# Fitting a nanobody to a bacterial DUF2442 protein

An aspartate sits in a loop of this bacterial DUF2442 domain-containing protein, in a site it shares with other acidic residues and several aromatic rings.

Target sequence: MYPSVTKVEPRKNHQLYIEFDNNECGILDVKPYLNFGVFSKLRDEAVFSNVRVSFDTIEWSNGVDLDPHFVYEKCIKCAES

Starting nanobody: EVQLVESGGGLVQPGGSLRLSCAASGFTDDYYGFSWVRQAPGKGLEWIGRIYYKGRTKYNPSLKSLVTISRDNSKNTLYLQMNSLRAEDTATYYCARSPGSDYELFDIWGQGTTVTVSS

The two are predicted to dock like this:
Amino acid sequence: MYPSVTKVEPRKNHQLYIEFDNNECGILDVKPYLNFGVFSKLRDEAVFSNVRVSFDTIEWSNGVDLDPHFVYEKCIKCAES
Amino acid sequence: EVQLVESGGGLVQPGGSLRLSCAASGFTDDYYGFSWVRQAPGKGLEWIGRIYYKGRTKYNPSLKSLVTISRDNSKNTLYLQMNSLRAEDTATYYCARSPGSDYELFDIWGQGTTVTVSS
């Protein structure tokens, strides 16, 4: 079962810093999805930066969200020890 | 071998109701949500709504009062209940796995089931 997103911060190059309720964190690269439908609007840095935690995942102000399992599956885990 | 198979389509009268089913198979340890979408003849895809693995639903606002999405995880089956059907609801209905809501970004699709609303 996937953990819930608890924090999201936009970064340069269409990346997101994400924290999960299982104390993991990661970087999600959104670039691979920018050519699909409504995701193309996220190429605009202002739109991309207007992102928030919504329920157990992330959602942009234009109503686009990502599946919480997808977010966790595609995040590159933060280095920690 | 992952598959989505829709069923339950057919001819219904205006004002009628219909429940569509989507049987999912081959999804092991897959916690993705699923969307229902439809395509009327000669039209583009219209997103109906999504059900997330944990049970939350999200609907197209213009269809919200007419539809209910549910899932039975023990049977790996999704349902679309449609009420007060109108001629403009005539379409092929698909279920799809997608990495998000409100999208053309679907990675697994069913074959579709056709609903015709006509007197």

All structures and binding effects here are computed, and none has been measured. Numbering is sequential along each chain and follows no antibody scheme. Target residues are marked as such; all others are the nanobody's. Each mutant is built on and compared with the current lead, initially the starting nanobody.

## Mutant 1

Tyr52 in CDR2 hydrogen-bonds to target Asp65, and Leu105 in CDR3 rests against target Tyr33, Phe36 and Phe39. What does Y52N/L105R do?

Predicted affinity decreases sharply, and no reliable pose emerges. Asparagine may be too short, and arginine's charge may suit the aromatic patch poorly.

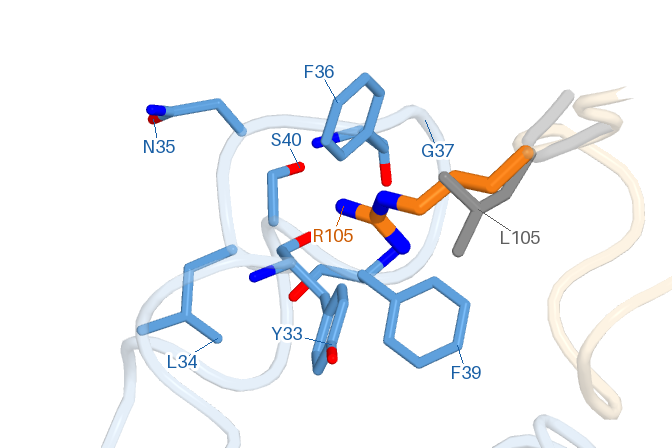
L105R overlaid on the earlier pose near target Tyr33, Phe36 and Phe39, with the old side chain gray, the new orange and the target blue. In every panel, a dashed line is a polar contact in that particular model; the text follows the consensus of the predictions, so the two can differ.

## Mutant 2

Gly33 in CDR1 bonds through its backbone to target Asp67. How does G33Y/L105M fare, with methionine facing the aromatic patch?

It is predicted to bind far worse. Its placement is uncertain, so crowding by the new tyrosine is only a guess.

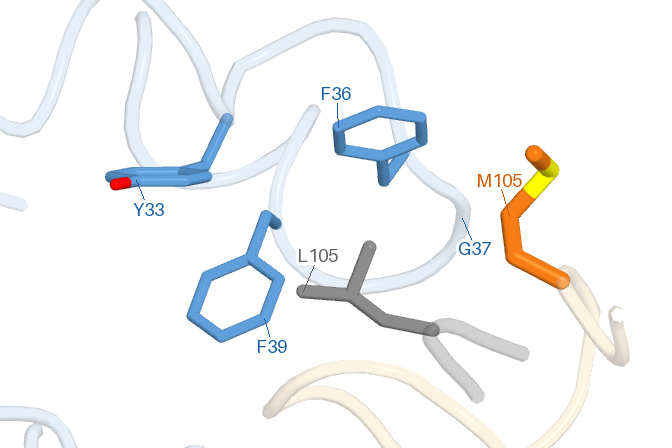
L105M beside target Tyr33, Phe36 and Phe39.

## Mutant 3

Arg56 in CDR2 leans on target Phe55, while Pro99 in CDR3 meets target Phe70 and the Asp67 backbone. What follows from R56Y/P99L?

The pair is predicted to stabilize the complex greatly, and this becomes the current lead. Both positions keep their partners. Arg50 switches its salt bridge from target Asp67 to Asp65, and Lys54 gains hydrogen bonds to target Tyr2 and Ser4. Tyrosine and leucine may cover the phenylalanines better, though neither can be credited alone.

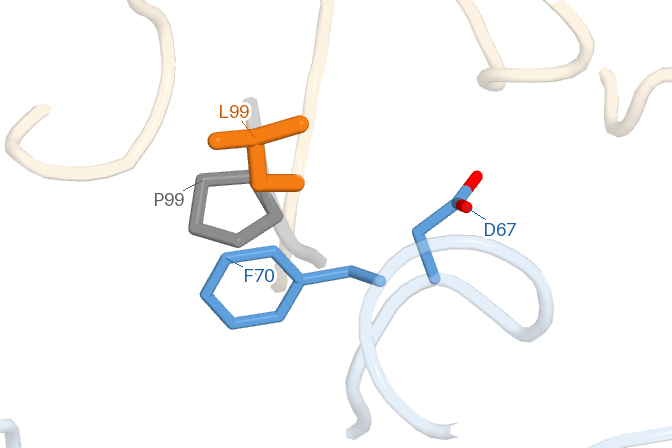
P99L with target Asp67 and Phe70.

## Mutant 4

In CDR3, Gly100 grazes target residues 65–67, and Asp102 bonds to the backbone of target Gly37 and Val38. Does G100K/D102G help or hurt?

It is expected to hurt badly. Lys100 finds no lasting partner, Gly102 loses the aspartate's bonds, and Leu99 lets go of target Asp67 and Phe70, suggesting that the loop shifts.

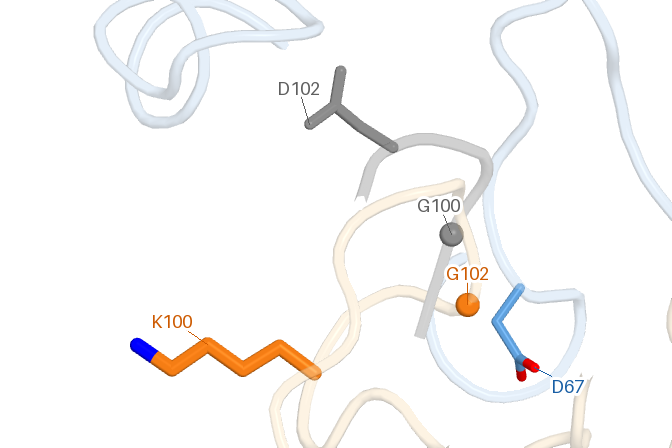
G100K/D102G near target Asp67, with the old binder overlaid on the new pose.

## Mutant 5

Gly33 offers only backbone to target Asp67, and Lys54 in CDR2 reaches target Met1, Tyr2 and Ser4. What happens with G33R/K54R?

Predicted affinity increases, and both mutations are carried forward. Arg33 adds a salt bridge to target Asp65 and Arg54 another to target Asp56, although Lys58 loses its bridge to target Asp65. The long, positive side chains probably complement this acidic surface.

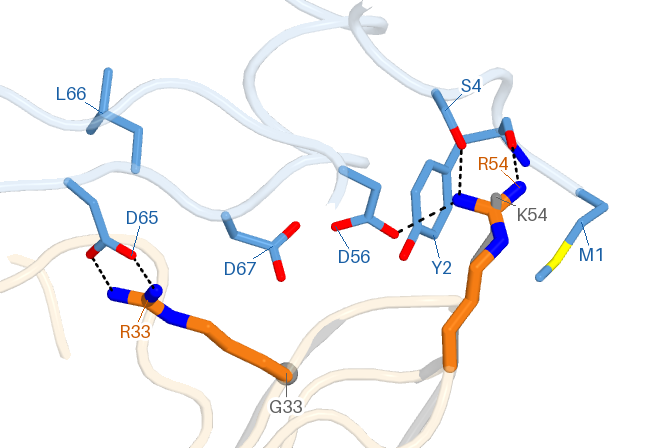
G33R/K54R with target Tyr2, Ser4, Asp56, Asp65 and Asp67.

## Mutant 6

In CDR2, Arg50 pairs with target Asp65 and Arg54 with target Asp56. What is the effect of R50F/R54K?

It is predicted to destabilize the complex severely, leaving no trustworthy pose. Earlier leads carry Lys54, so suspicion falls more on the charge lost at position 50.

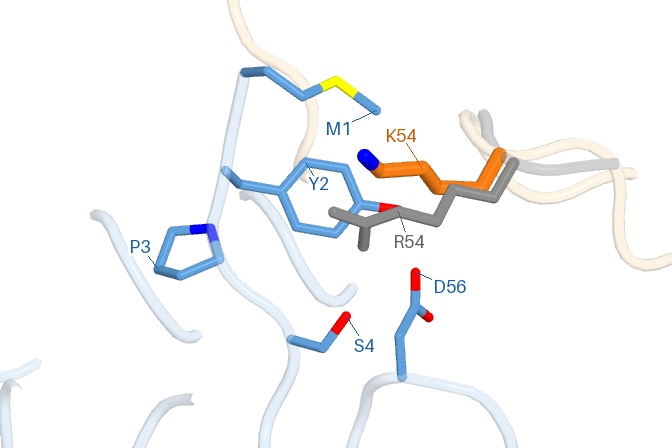
R54K overlaid on the earlier pose near target Tyr2, Ser4 and Asp56.

## Mutant 7

Tyr31 in CDR1 touches target Met1, Tyr2 and His69, and Tyr56 lies against target Phe55 and Asp56. How does Y31N/Y56W compare?

This mutant is predicted to bind much worse. Trp56 keeps the same partners, while Asn31 bonds to the backbone of target Tyr2 but leaves target His69. Tyr32 and Tyr52 also lose packing, so the aromatic contacts may loosen together.

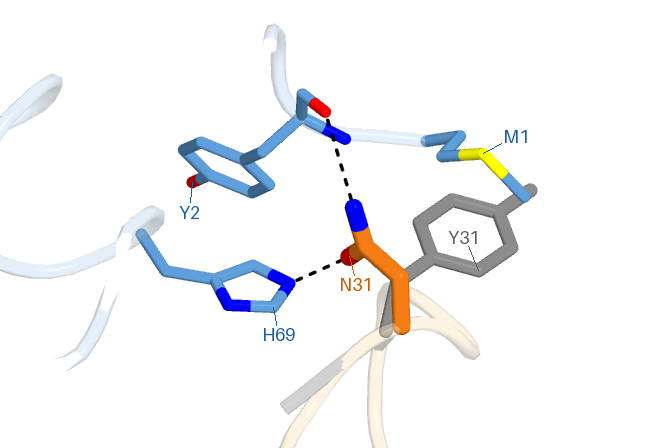
Y31N near target Met1, Tyr2 and His69, with the old binder overlaid on the new pose.

## Mutant 8

Tyr31 spans the target's N-terminus and His69, while Tyr52 contacts target Phe55, Asp65 and Pro68. What about Y31I/Y52V?

Predicted affinity decreases steeply, with no dependable pose. These branched side chains stay hydrophobic but probably miss tyrosine's reach and hydroxyl.

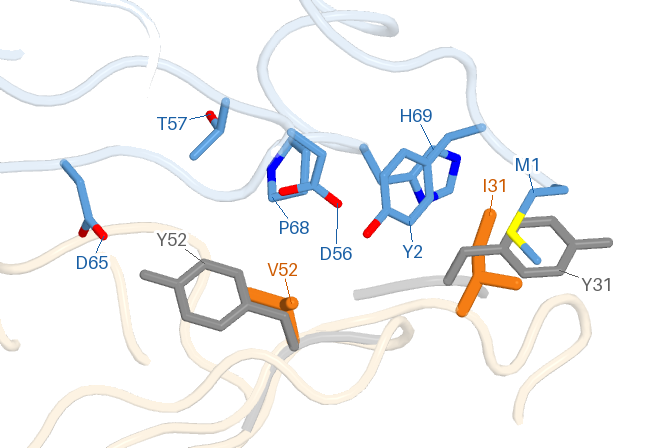
Y31I/Y52V with target Met1, Tyr2, Asp65, Pro68 and His69.

## Mutant 9

Tyr32 in CDR1 sits against target Asp67, His69 and Phe70, and Tyr53 in CDR2 against target Met1. Where does Y32S/Y53V lead?

The change is expected to hurt greatly. The nanobody cannot be placed reliably, perhaps because smaller side chains offer too little surface.

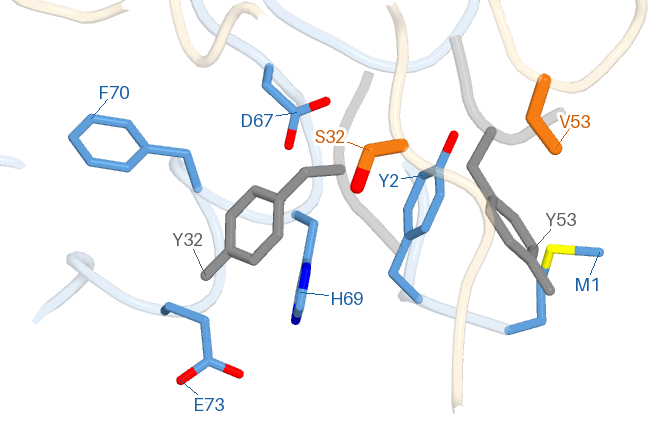
Y32S/Y53V with target Met1, Asp67, His69 and Phe70.

## Mutant 10

Ser101 in CDR3 hydrogen-bonds to both backbone and side chain of target Asp65, and Arg54 bridges to target Asp56. What does R54K/S101D bring?

It is predicted to bind far worse, and its pose is unresolved. Repulsion between Asp101 and target Asp65 is a plausible cause.

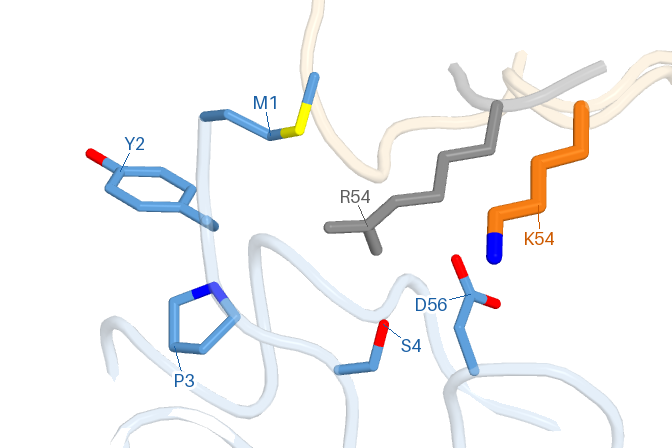
R54K beside target Tyr2, Ser4 and Asp56.

## Mutant 11

Tyr52 bonds to target Asp65, and Asp102 to the backbone of target Val38. How do the leucines of Y52L/D102L perform?

They are predicted to destabilize the complex strongly. No convincing pose remains, possibly because leucine's side chain cannot form hydrogen bonds.

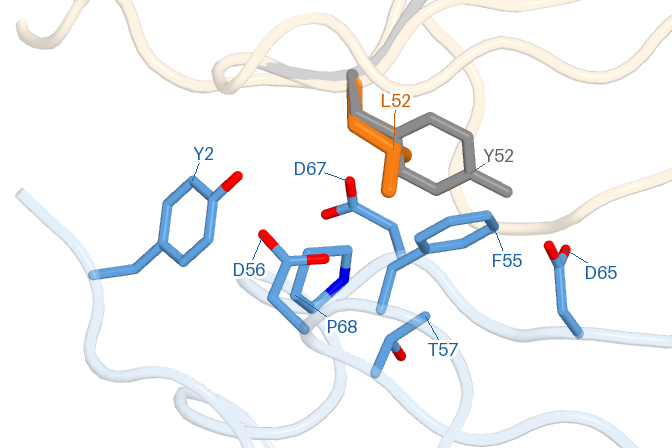
Y52L near target Phe55, Asp65 and Pro68.

## Mutant 12

Asp29 in CDR1 brushes target His69, while Arg54 engages target Met1, Tyr2, Ser4 and Asp56. What comes of D29Y/R54V?

Predicted affinity decreases greatly, without a settled pose. Losing arginine's polar network seems the likelier cause.

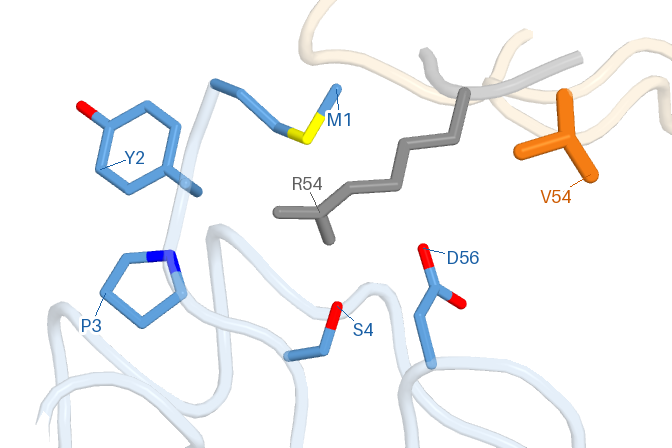
R54V with target Met1, Tyr2, Ser4 and Asp56.

## Mutant 13

Arg33 and Ser101 both hold target Asp65. How does the complex respond to R33F/S101D?

The pair is expected to hurt severely, and the pose is uncertain. Removing a positive charge while adding a negative one probably makes this aspartate hard to bury.

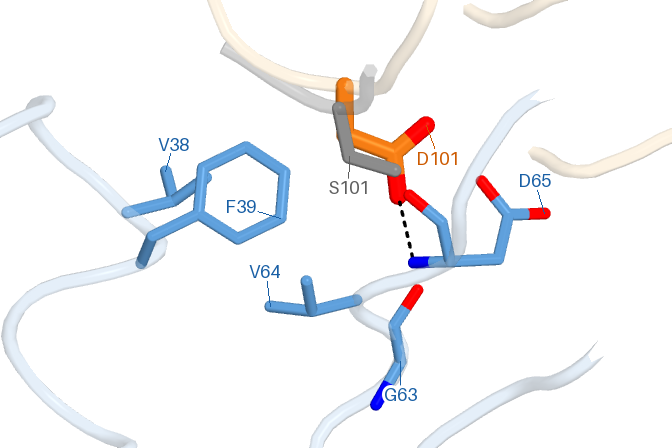
S101D near target Val64 and Asp65.

## Mutant 14

Asp30 in CDR1 skims target His69, and Tyr53 touches target Met1. What does D30T/Y53I change?

The mutant is predicted to bind much worse. Neither new residue keeps a consistent contact, and Tyr31, Tyr32 and Arg54 lose interactions too. Tyr53 may help position its neighbors.

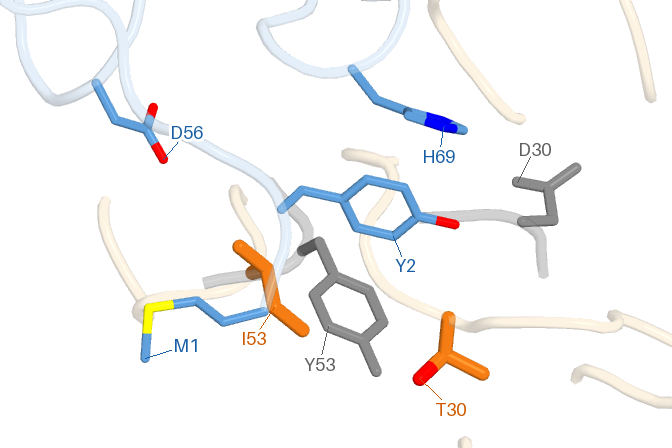
D30T/Y53I with target Met1, Tyr2 and His69.

## Mutant 15

Asp30 lies at the rim by target His69, and Leu105 now touches target Phe36 and Phe39. What is the result of D30Y/L105F?

It is predicted to bind better and becomes the current lead. Phe105 reaches further, adding target Tyr33, Leu66 and Phe70, while Tyr30 has no stable partner. Asp29 gains a bond to target His69 as Tyr31 loses one. Fuller hydrophobic packing is the likely reason, although Phe105 is not tested alone.

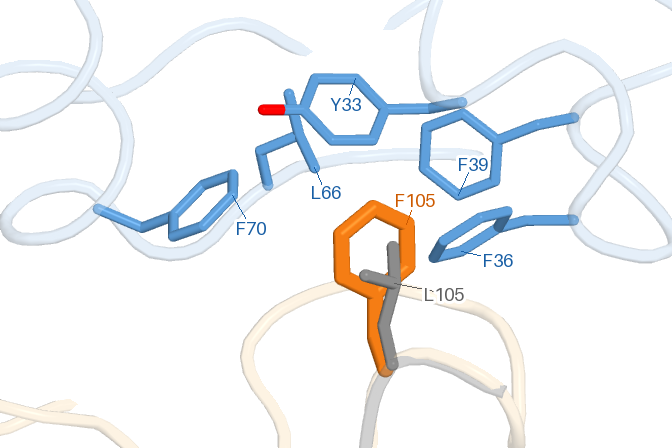
L105F among target Tyr33, Phe36, Phe39, Leu66 and Phe70.

## Mutant 16

Glu104 in CDR3 meets target Phe36 and the Gly37 backbone, and Tyr52 still bonds to target Asp65. How does Y52V/E104R turn out?

Predicted affinity decreases sharply, with no clear pose. Every mutant replacing Tyr52 behaves this way, which implicates valine without clearing arginine.

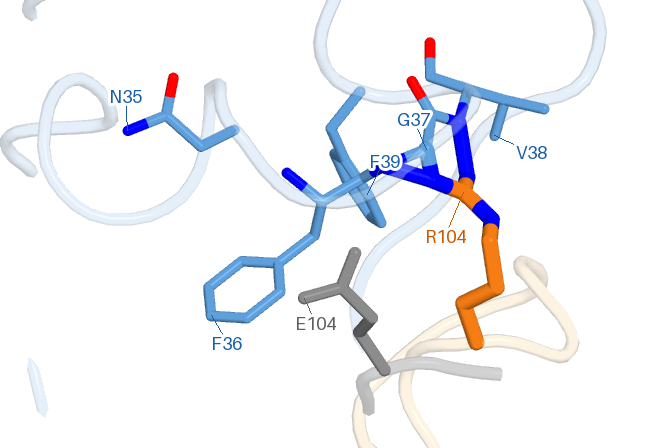
E104R beside target Phe36 and Gly37.

## Mutant 17

Asp102 bonds to the backbone of target Val38, and Phe105 occupies the aromatic patch. What do the amides of D102N/F105Q do?

They are predicted to destabilize the complex greatly, and no credible pose results. Glutamine may be too polar for the patch, and asparagine may hold the backbone less well.

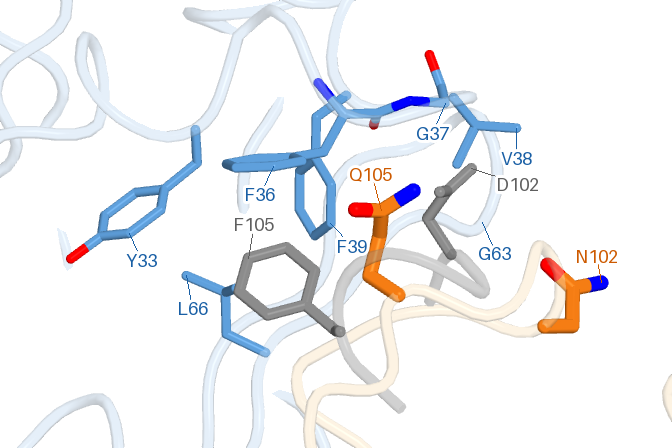
D102N/F105Q with target Tyr33, Phe36, Val38 and Phe39.

## What this target wants

The best design is mutant 15, which carries D30Y/G33R/K54R/R56Y/P99L/L105F. It is predicted to bind far better than the start, with a confidently modelled interface.

Final nanobody: EVQLVESGGGLVQPGGSLRLSCAASGFTDYYYRFSWVRQAPGKGLEWIGRIYYRGYTKYNPSLKSLVTISRDNSKNTLYLQMNSLRAEDTATYYCARSLGSDYEFFDIWGQGTTVTVSS

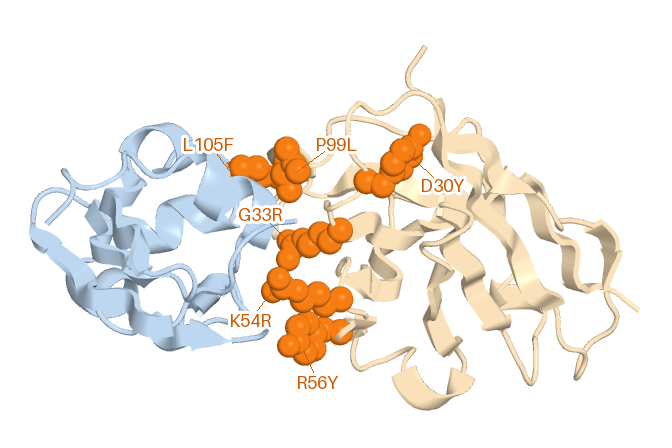
The final complex, with the target pale blue, the binder pale orange and side chains that differ from the start as orange spheres.

Because the mutations come in pairs, preferences at single positions are inferences. The predictions favor positive side chains facing the acidic surface: Arg33 and Arg50 at target Asp65, Arg54 at target Asp56, and the unvaried Lys58 at target Glu59. Tyr52 and Ser101 add neutral hydrogen bonds to target Asp65, while Asp102 and Glu104 suit the backbone of target Val38 and Gly37.

Around this polar center, the predictions favor broad hydrophobic contact: Phe105 in the aromatic patch, Leu99 on target Phe70, Tyr56 on target Phe55, and tyrosines 31, 32 and 53 along the target's N-terminus and His69. They argue against shrinking those tyrosines or replacing Tyr52 or Asp102. They also disfavor a ring at 33, an acid at 101, a polar residue at 105, and losing the positive charge at 50 or 54.